Interviewer: We start with a 64-residue minibinder against a Streptomyces restriction endonuclease, or possibly one domain of it.

The target is: MPSTHTLLHDPKGRIEAELPLDRGPHEGLVEAVLAWNGDVSPQATDCEQIALQLTGAARAVADDVRRAAALLPAEHPARALAEYVLEEADRRLAAGLEGTLGCAQGRARLVRELYGRLDRLAGLTPHTATAP

The starting design is: SKSLEELARLFLALAEAYRKEGKPPELFVMIWLIRQRVRQKFGGTEHGREILRYMKKTIEELVQ

Computed backbone of the complex, before any changes:
């Protein structure tokens, strides 16, 4: 493109500062959103932004759950339960995003549920034992 | 619109208030939203990324 002389350059192609926030901060957000009990709800645009962030977190954790469950044999009861939880998560995430505290809180509960499922699967996987 | 420095000062003030006032959940949400705004508006600059690293460390400390 001969008319373009200087472009803002990001040598690694990054658009954010470093790594995304980890599980601890995401659980912190979940707890803060669920504990919100003030007389004034956040503005609709803020609620929408929080719900969007929690949707992304839920999808990322669901992927982790799916990977962990796949390490178990196909007939393992914990794998069957994880697959059921994932189908329910997909249904809840397919619902429209709303700029309400209730929508944000629903997404937060889903993230909490998925982390709980991930932790239960982690107790069953290669670190402690392999179960074919 | 707010500058990076104004957002950083607001972030620090909210983080201090969060610690002093018994960790009100609405303040944590505000802290989170300010970091997201800095990331969106200034994450493409080196100075913005420097501030975001500090904000990440602060949030990690707040949740411990």
């Amino acid at each position: 493109m001969p008319s373009t002389h200087t472009l803002l350059h990001d040598p690694k192609g990054r658009i954010e500062a470093e790594l995304p926030l980890d599980r601890g901060p995401h659980e912190g957000l979940v707890e803060a959103v669920l504990a919100w009990n003030g007389d004034v709800s956040p503005q609709a645009t803020d609620c929408e932004q929080i719900a969007l962030q929690l949707t992304g977190a839920a999808r990322a954790v669901a992927d982790d759950v799916r990977r962990a469950a796949a390490l178990l044999p196909a007939e393992h009861p914990a794998r069957a339960l994880a697959e059921y939880v994932l189908e329910e998560a997909d249904r809840r995430l397919a619902a429209g995003l709303e700029g309400t505290l209730g929508c944000a809180q629903g997404r937060a509960r889903l993230v909490r549920e998925l982390y709980g499922r991930l932790d239960r699967l982690a107790g069953l996987t290669p670190h402690t034992a392999t179960a074919p | 619109s707010k500058s990076l420095e104004e957002l950083a000062r607001l972030f620090l003030a909210l983080a201090e208030a969060y610690r002093k006032e018994g960790k009100p959940p609405e303040l944590f949400v505000m802290i989170w939203l300010i970091r997201q705004r800095v990331r969106q508006k200034f994450g493409g600059t080196e100075h913005g990324r420097e501030i975001l690293r500090y904000m990440k460390k602060t949030i990690e400390e707040l949740v411990q």

How does it sit?

Designer: Its second helix supplies most of the contacts. Binder F28, V29, W32 and L33 cover a largely nonpolar patch that includes target L21, L29, A32, W36 and I50, while the third helix lies along target A17, L21 and P25. Every structure and change in binding we discuss is computed, and none is measured.

Interviewer: What happens with R to Y at position 53 and K to I at position 56, in the binder's third helix?

Designer: Predicted binding is greatly reduced. Binder R53 only grazes target A17, while K56 rests against target L21. With both replaced, the model finds no reliable placement, and this design alone cannot separate their effects.

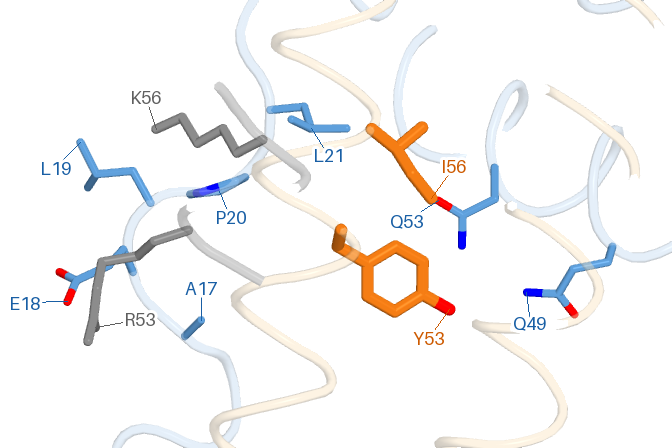
R to Y at position 53 and K to I at position 56, overlaid on the earlier pose near target A17 and L21, with old side chains gray, new ones orange and target residues blue. Only one of the repeated predictions is pictured each time, with dashes for its possible hydrogen bonds; the description keeps to bonds found in a majority of the models.

Interviewer: And K to I at position 56 alone?

Designer: That design is also far less likely to bind, by the model. Replacing the lysine beside target L21 is enough to leave the pose uncertain, so there are no new contacts to interpret.

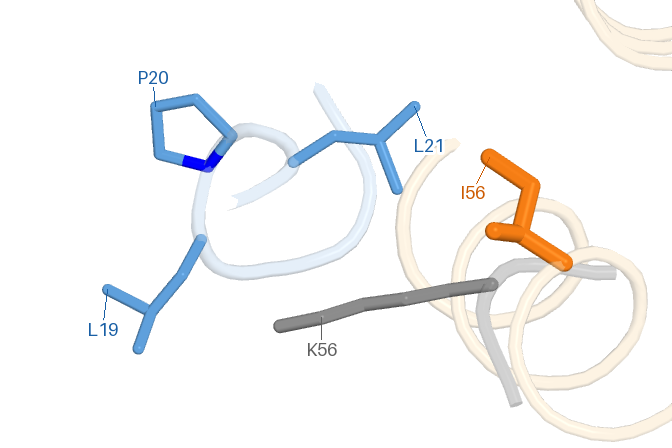
K to I at position 56, overlaid on the earlier pose near target L19, P20 and L21.

Interviewer: What about M to Y at position 30, in the second helix?

Designer: Predicted affinity increases greatly. The methionine has no lasting contact, whereas tyrosine lies against target W36. Its broad ring probably buries more of the tryptophan and extends the interface. This design becomes the baseline.

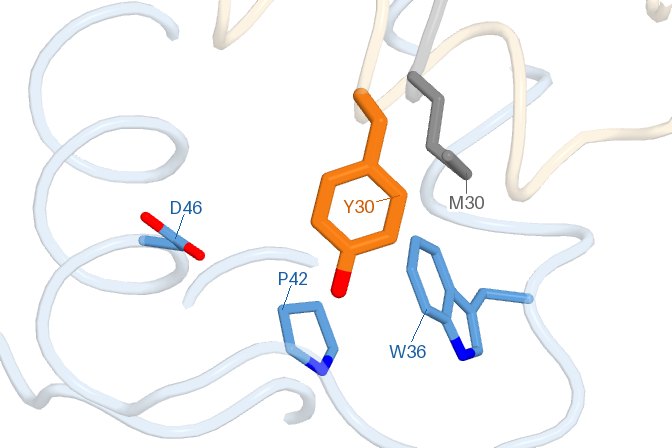
M to Y at position 30, with target W36, P42 and D46.

Interviewer: On that baseline, how does W to I at position 32 fare?

Designer: It is predicted to be severely damaging. The tryptophan spans target L21, P25, H26 and L29, and with isoleucine no dependable pose emerges. A small branched side chain presumably cannot cover the same area.

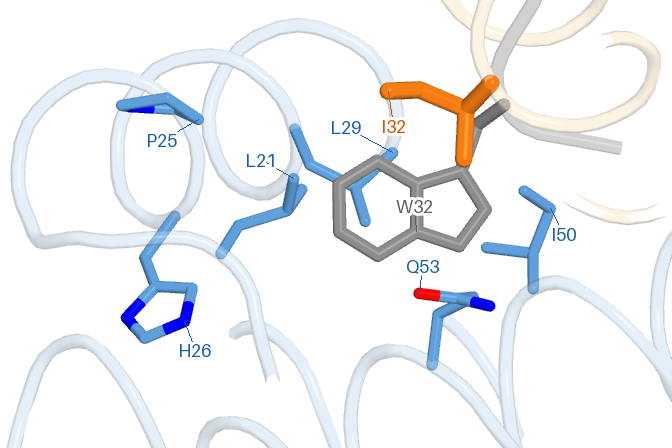
W to I at position 32, with target L21, P25, H26 and L29.

Interviewer: Take L to E at position 10 with H to E at position 47.

Designer: The pair is predicted to improve binding, and both join the baseline. These positions, in the first and third helices, hold no steady target contact before or after. Elsewhere, binder R49 meets target I15, and binder R53 forms a salt bridge with target E18. The benefit may be indirect, and neither mutation can be credited alone.

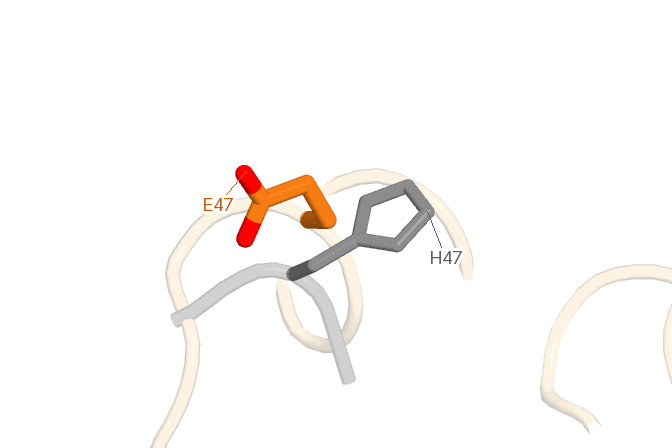
H to E at position 47, with no target residue near enough to draw.

Interviewer: Back in the second helix, what does F to H at position 28 do?

Designer: Predicted affinity decreases sharply. Phenylalanine covers target G28, L29 and A32; histidine loses L29. Hydrogen bonds that the baseline makes to the target backbone also disappear, from binder R35 to target L19 and binder K56 to target P20. A smaller, more polar ring seems a poor match for this nonpolar surface.

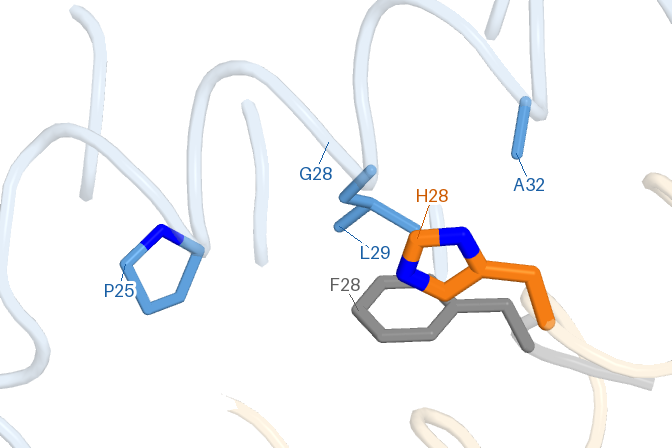
F to H at position 28, with target G28, L29 and A32.

Interviewer: And F to M at position 28?

Designer: Again, predicted binding is much reduced. Methionine retains only target A32, although binder V29 picks up target V33. Being nonpolar is apparently insufficient: the flat phenyl ring may fit the space over target G28, which has no side chain.

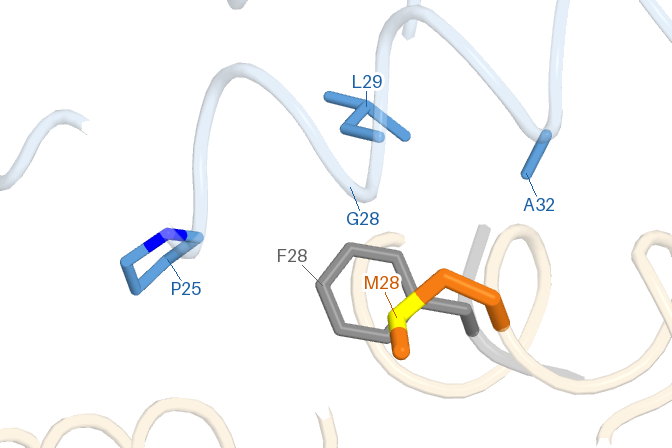
F to M at position 28, with target G28, L29 and A32.

Interviewer: Near the binder's end, what about V to P at position 63?

Designer: It is predicted to impair binding strongly. Valine touches target P25, but proline loses that contact and the binder shifts. Proline lacks a backbone amide hydrogen, so it may also distort the end of the helix.

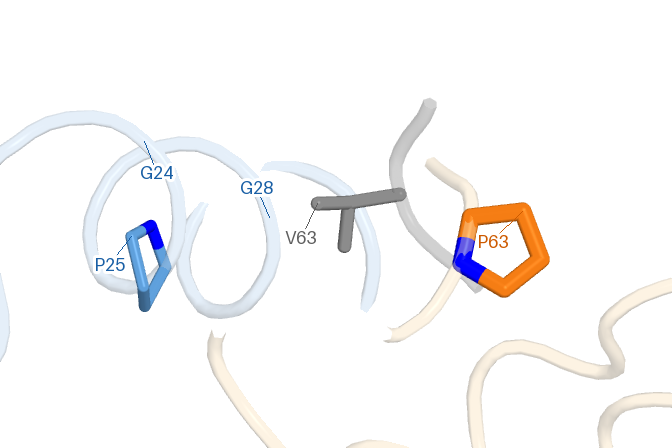
V to P at position 63, with target G24, P25 and G28.

Interviewer: How does K to H at position 56 compare with the baseline?

Designer: Predicted affinity decreases. Histidine keeps target L21 and adds L19, but loses the hydrogen bond to the backbone of target P20. The salt bridge from binder R53 to target E18 goes too. Lysine's long reach may be hard to replace.

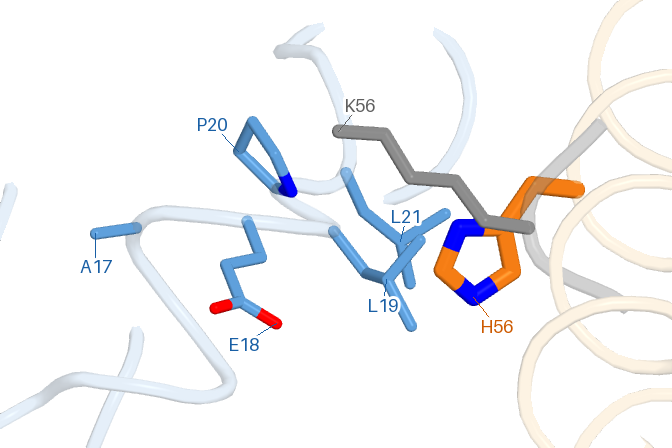
K to H at position 56, with target L19, P20 and L21.

Interviewer: What about P to V at position 25 of the binder, with K to Y at position 56?

Designer: By the model, this design is much less likely to bind. In the baseline, that second-helix proline sits against target A32 and A35, and the lysine engages target P20 and L21. The variant cannot be placed with confidence, so contacts cannot tell us which mutation matters.

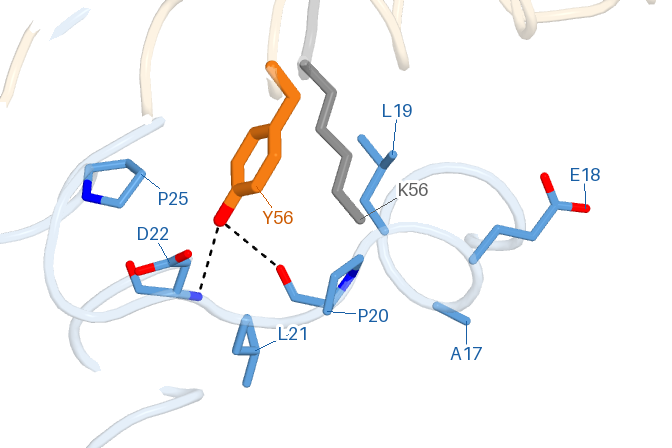
K to Y at position 56 in the paired design, with target P20, L21 and D22.

Interviewer: And L to E at position 33, in the second helix?

Designer: That is predicted to be highly damaging. Leucine nestles among target D46, Q49 and I50. Glutamate touches only D46, putting two negative charges together. Repulsion and lost packing probably both contribute.

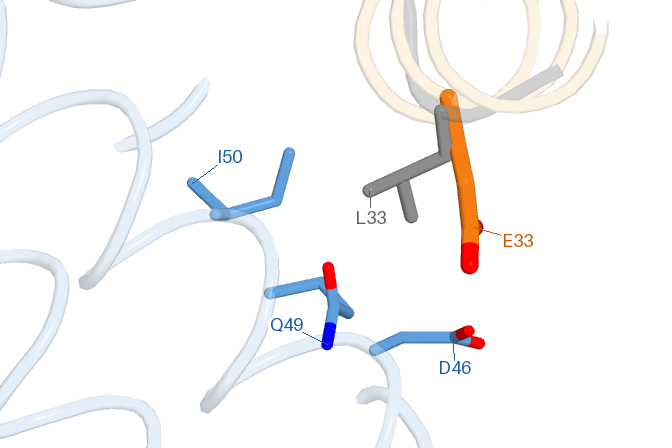
L to E at position 33, with target D46, Q49 and I50.

Interviewer: What comes of F to L at position 28 plus K to V at position 56?

Designer: Predicted binding is reduced by a wide margin. Leucine keeps target G28 and A32 but misses L29. Valine keeps target L21, but its side chain cannot hydrogen-bond to target P20. Either loss could matter.

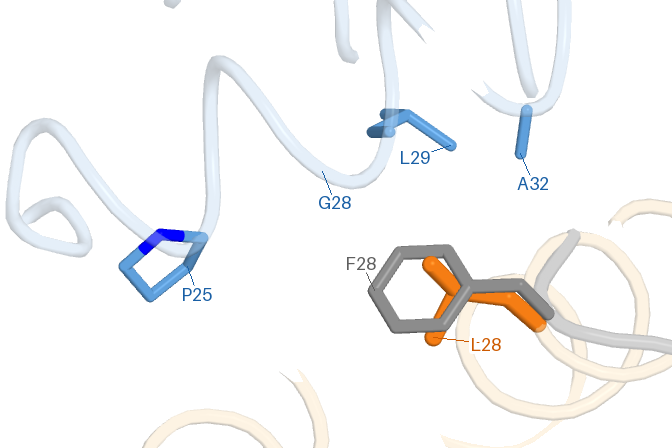
F to L at position 28, with target G28, L29 and A32.

Interviewer: How about V to Y at position 63?

Designer: Predicted affinity decreases steeply. Tyrosine keeps target P25, adds G24 and G28, and hydrogen-bonds to the G24 backbone. Meanwhile, binder R35 leaves target L21 and binder Q36 leaves target Q53. The local contacts do not explain the result, though the bulky ring may disturb the fit elsewhere.

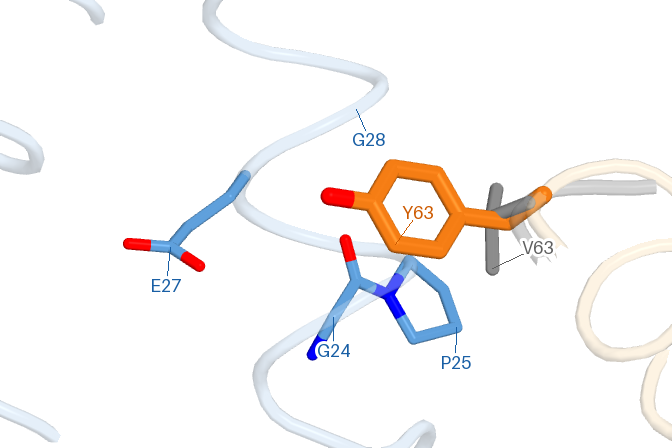
V to Y at position 63, with target G24, P25 and G28.

Interviewer: What does L to M at position 33 give?

Designer: It is predicted to impair binding. Methionine holds target Q49 and I50 but gives up D46, and binder R53 loses its salt bridge. The penalty is milder than with glutamate, suggesting that nonpolar character helps and leucine's shape fits better.

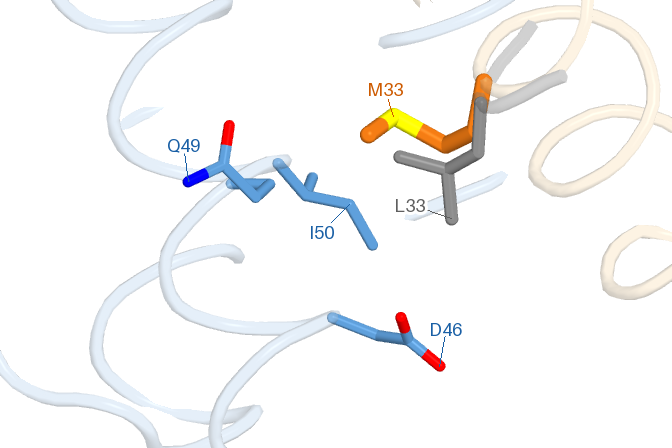
L to M at position 33, with target D46, Q49 and I50.

Interviewer: One helical turn away, what about V to L at position 29?

Designer: The model makes this design far less likely to bind. Leucine keeps valine's contacts with target A32, W36 and I50 and adds V33, but the binder moves, and its R35 loses target L19 and L21. The extra carbon may crowd a site that valine already fills.

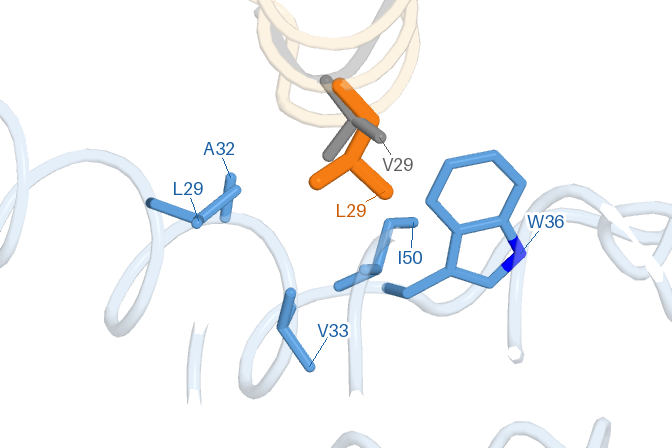
V to L at position 29, with target A32, V33, W36 and I50.

Interviewer: And K to Y at position 56 by itself?

Designer: Predicted binding is greatly reduced. Tyrosine trades target P20 and L21 for D22 and P25, with a hydrogen bond to D22. The pose changes, and binder W32 and R35 both lose target L21. The new bond apparently cannot make up for that.

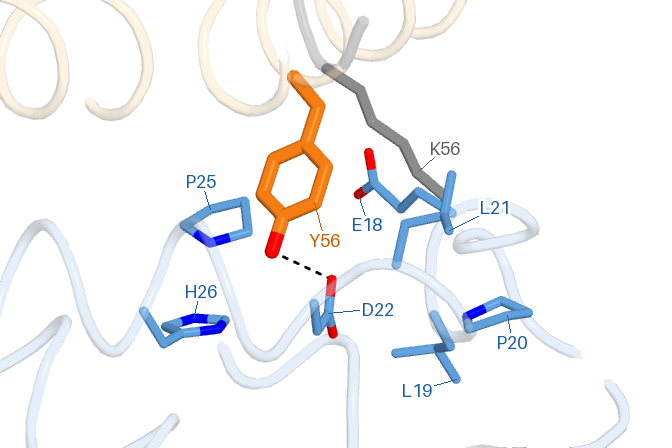
K to Y at position 56, with target P20, L21, D22 and P25.

Interviewer: What about R to L at position 39, in the second helix?

Designer: It is predicted to be advantageous, and it is kept. The arginine pairs with target E16 in the starting design, but has no persistent contact in the current baseline, and neither does leucine. Contacts leave this gain unexplained.

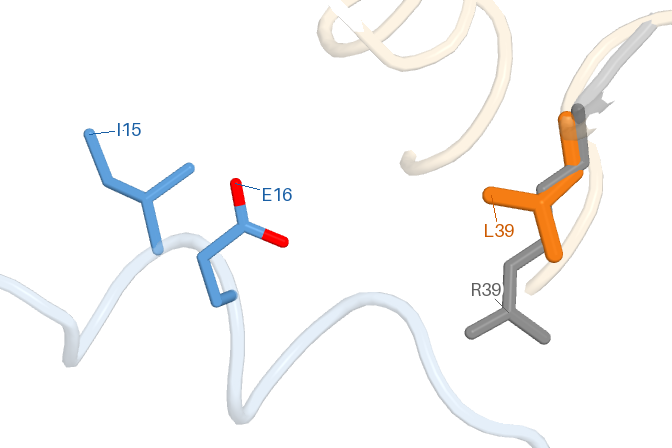
R to L at position 39, with target I15 and E16.

Interviewer: Which design ranks highest overall?

Designer: That one, with predicted binding greatly improved over the start and a confidently modelled interface. It carries L to E at position 10, M to Y at position 30, R to L at position 39 and H to E at position 47.

Its sequence is: SKSLEELAREFLALAEAYRKEGKPPELFVYIWLIRQRVLQKFGGTEEGREILRYMKKTIEELVQ

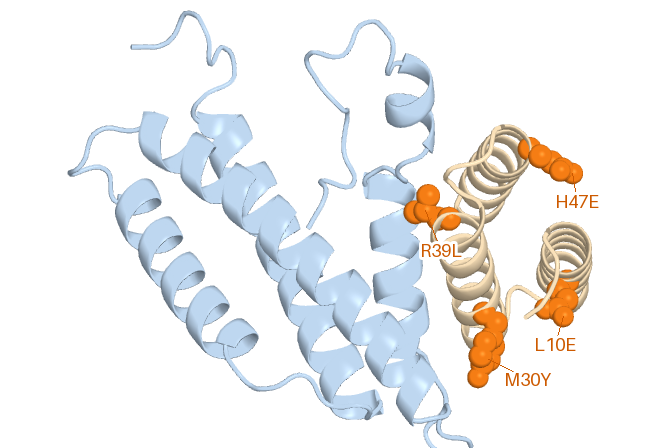
The whole final complex, with the target pale blue, the binder pale orange and side chains that differ from the start as orange spheres.

Interviewer: So what does this target want from a binder?

Designer: The predictions favor a closely fitted, largely nonpolar helix face. That means aromatic rings at binder F28 over target G28, L29 and A32, at binder Y30 against target W36, and at binder W32 across target L21 to L29. Beside target I50, they favor the binder's compact V29 and branched, uncharged L33. On the third helix, they prefer binder K56 reaching the target backbone at P20, and a small V63 against target P25. Away from direct contact, they favor binder L39 and the E10 and E47 pair.

They disfavor replacing binder K56, shrinking the rings at 28 or 32, adding bulk at 29 or 63, proline at 63, and negative charge beside target D46.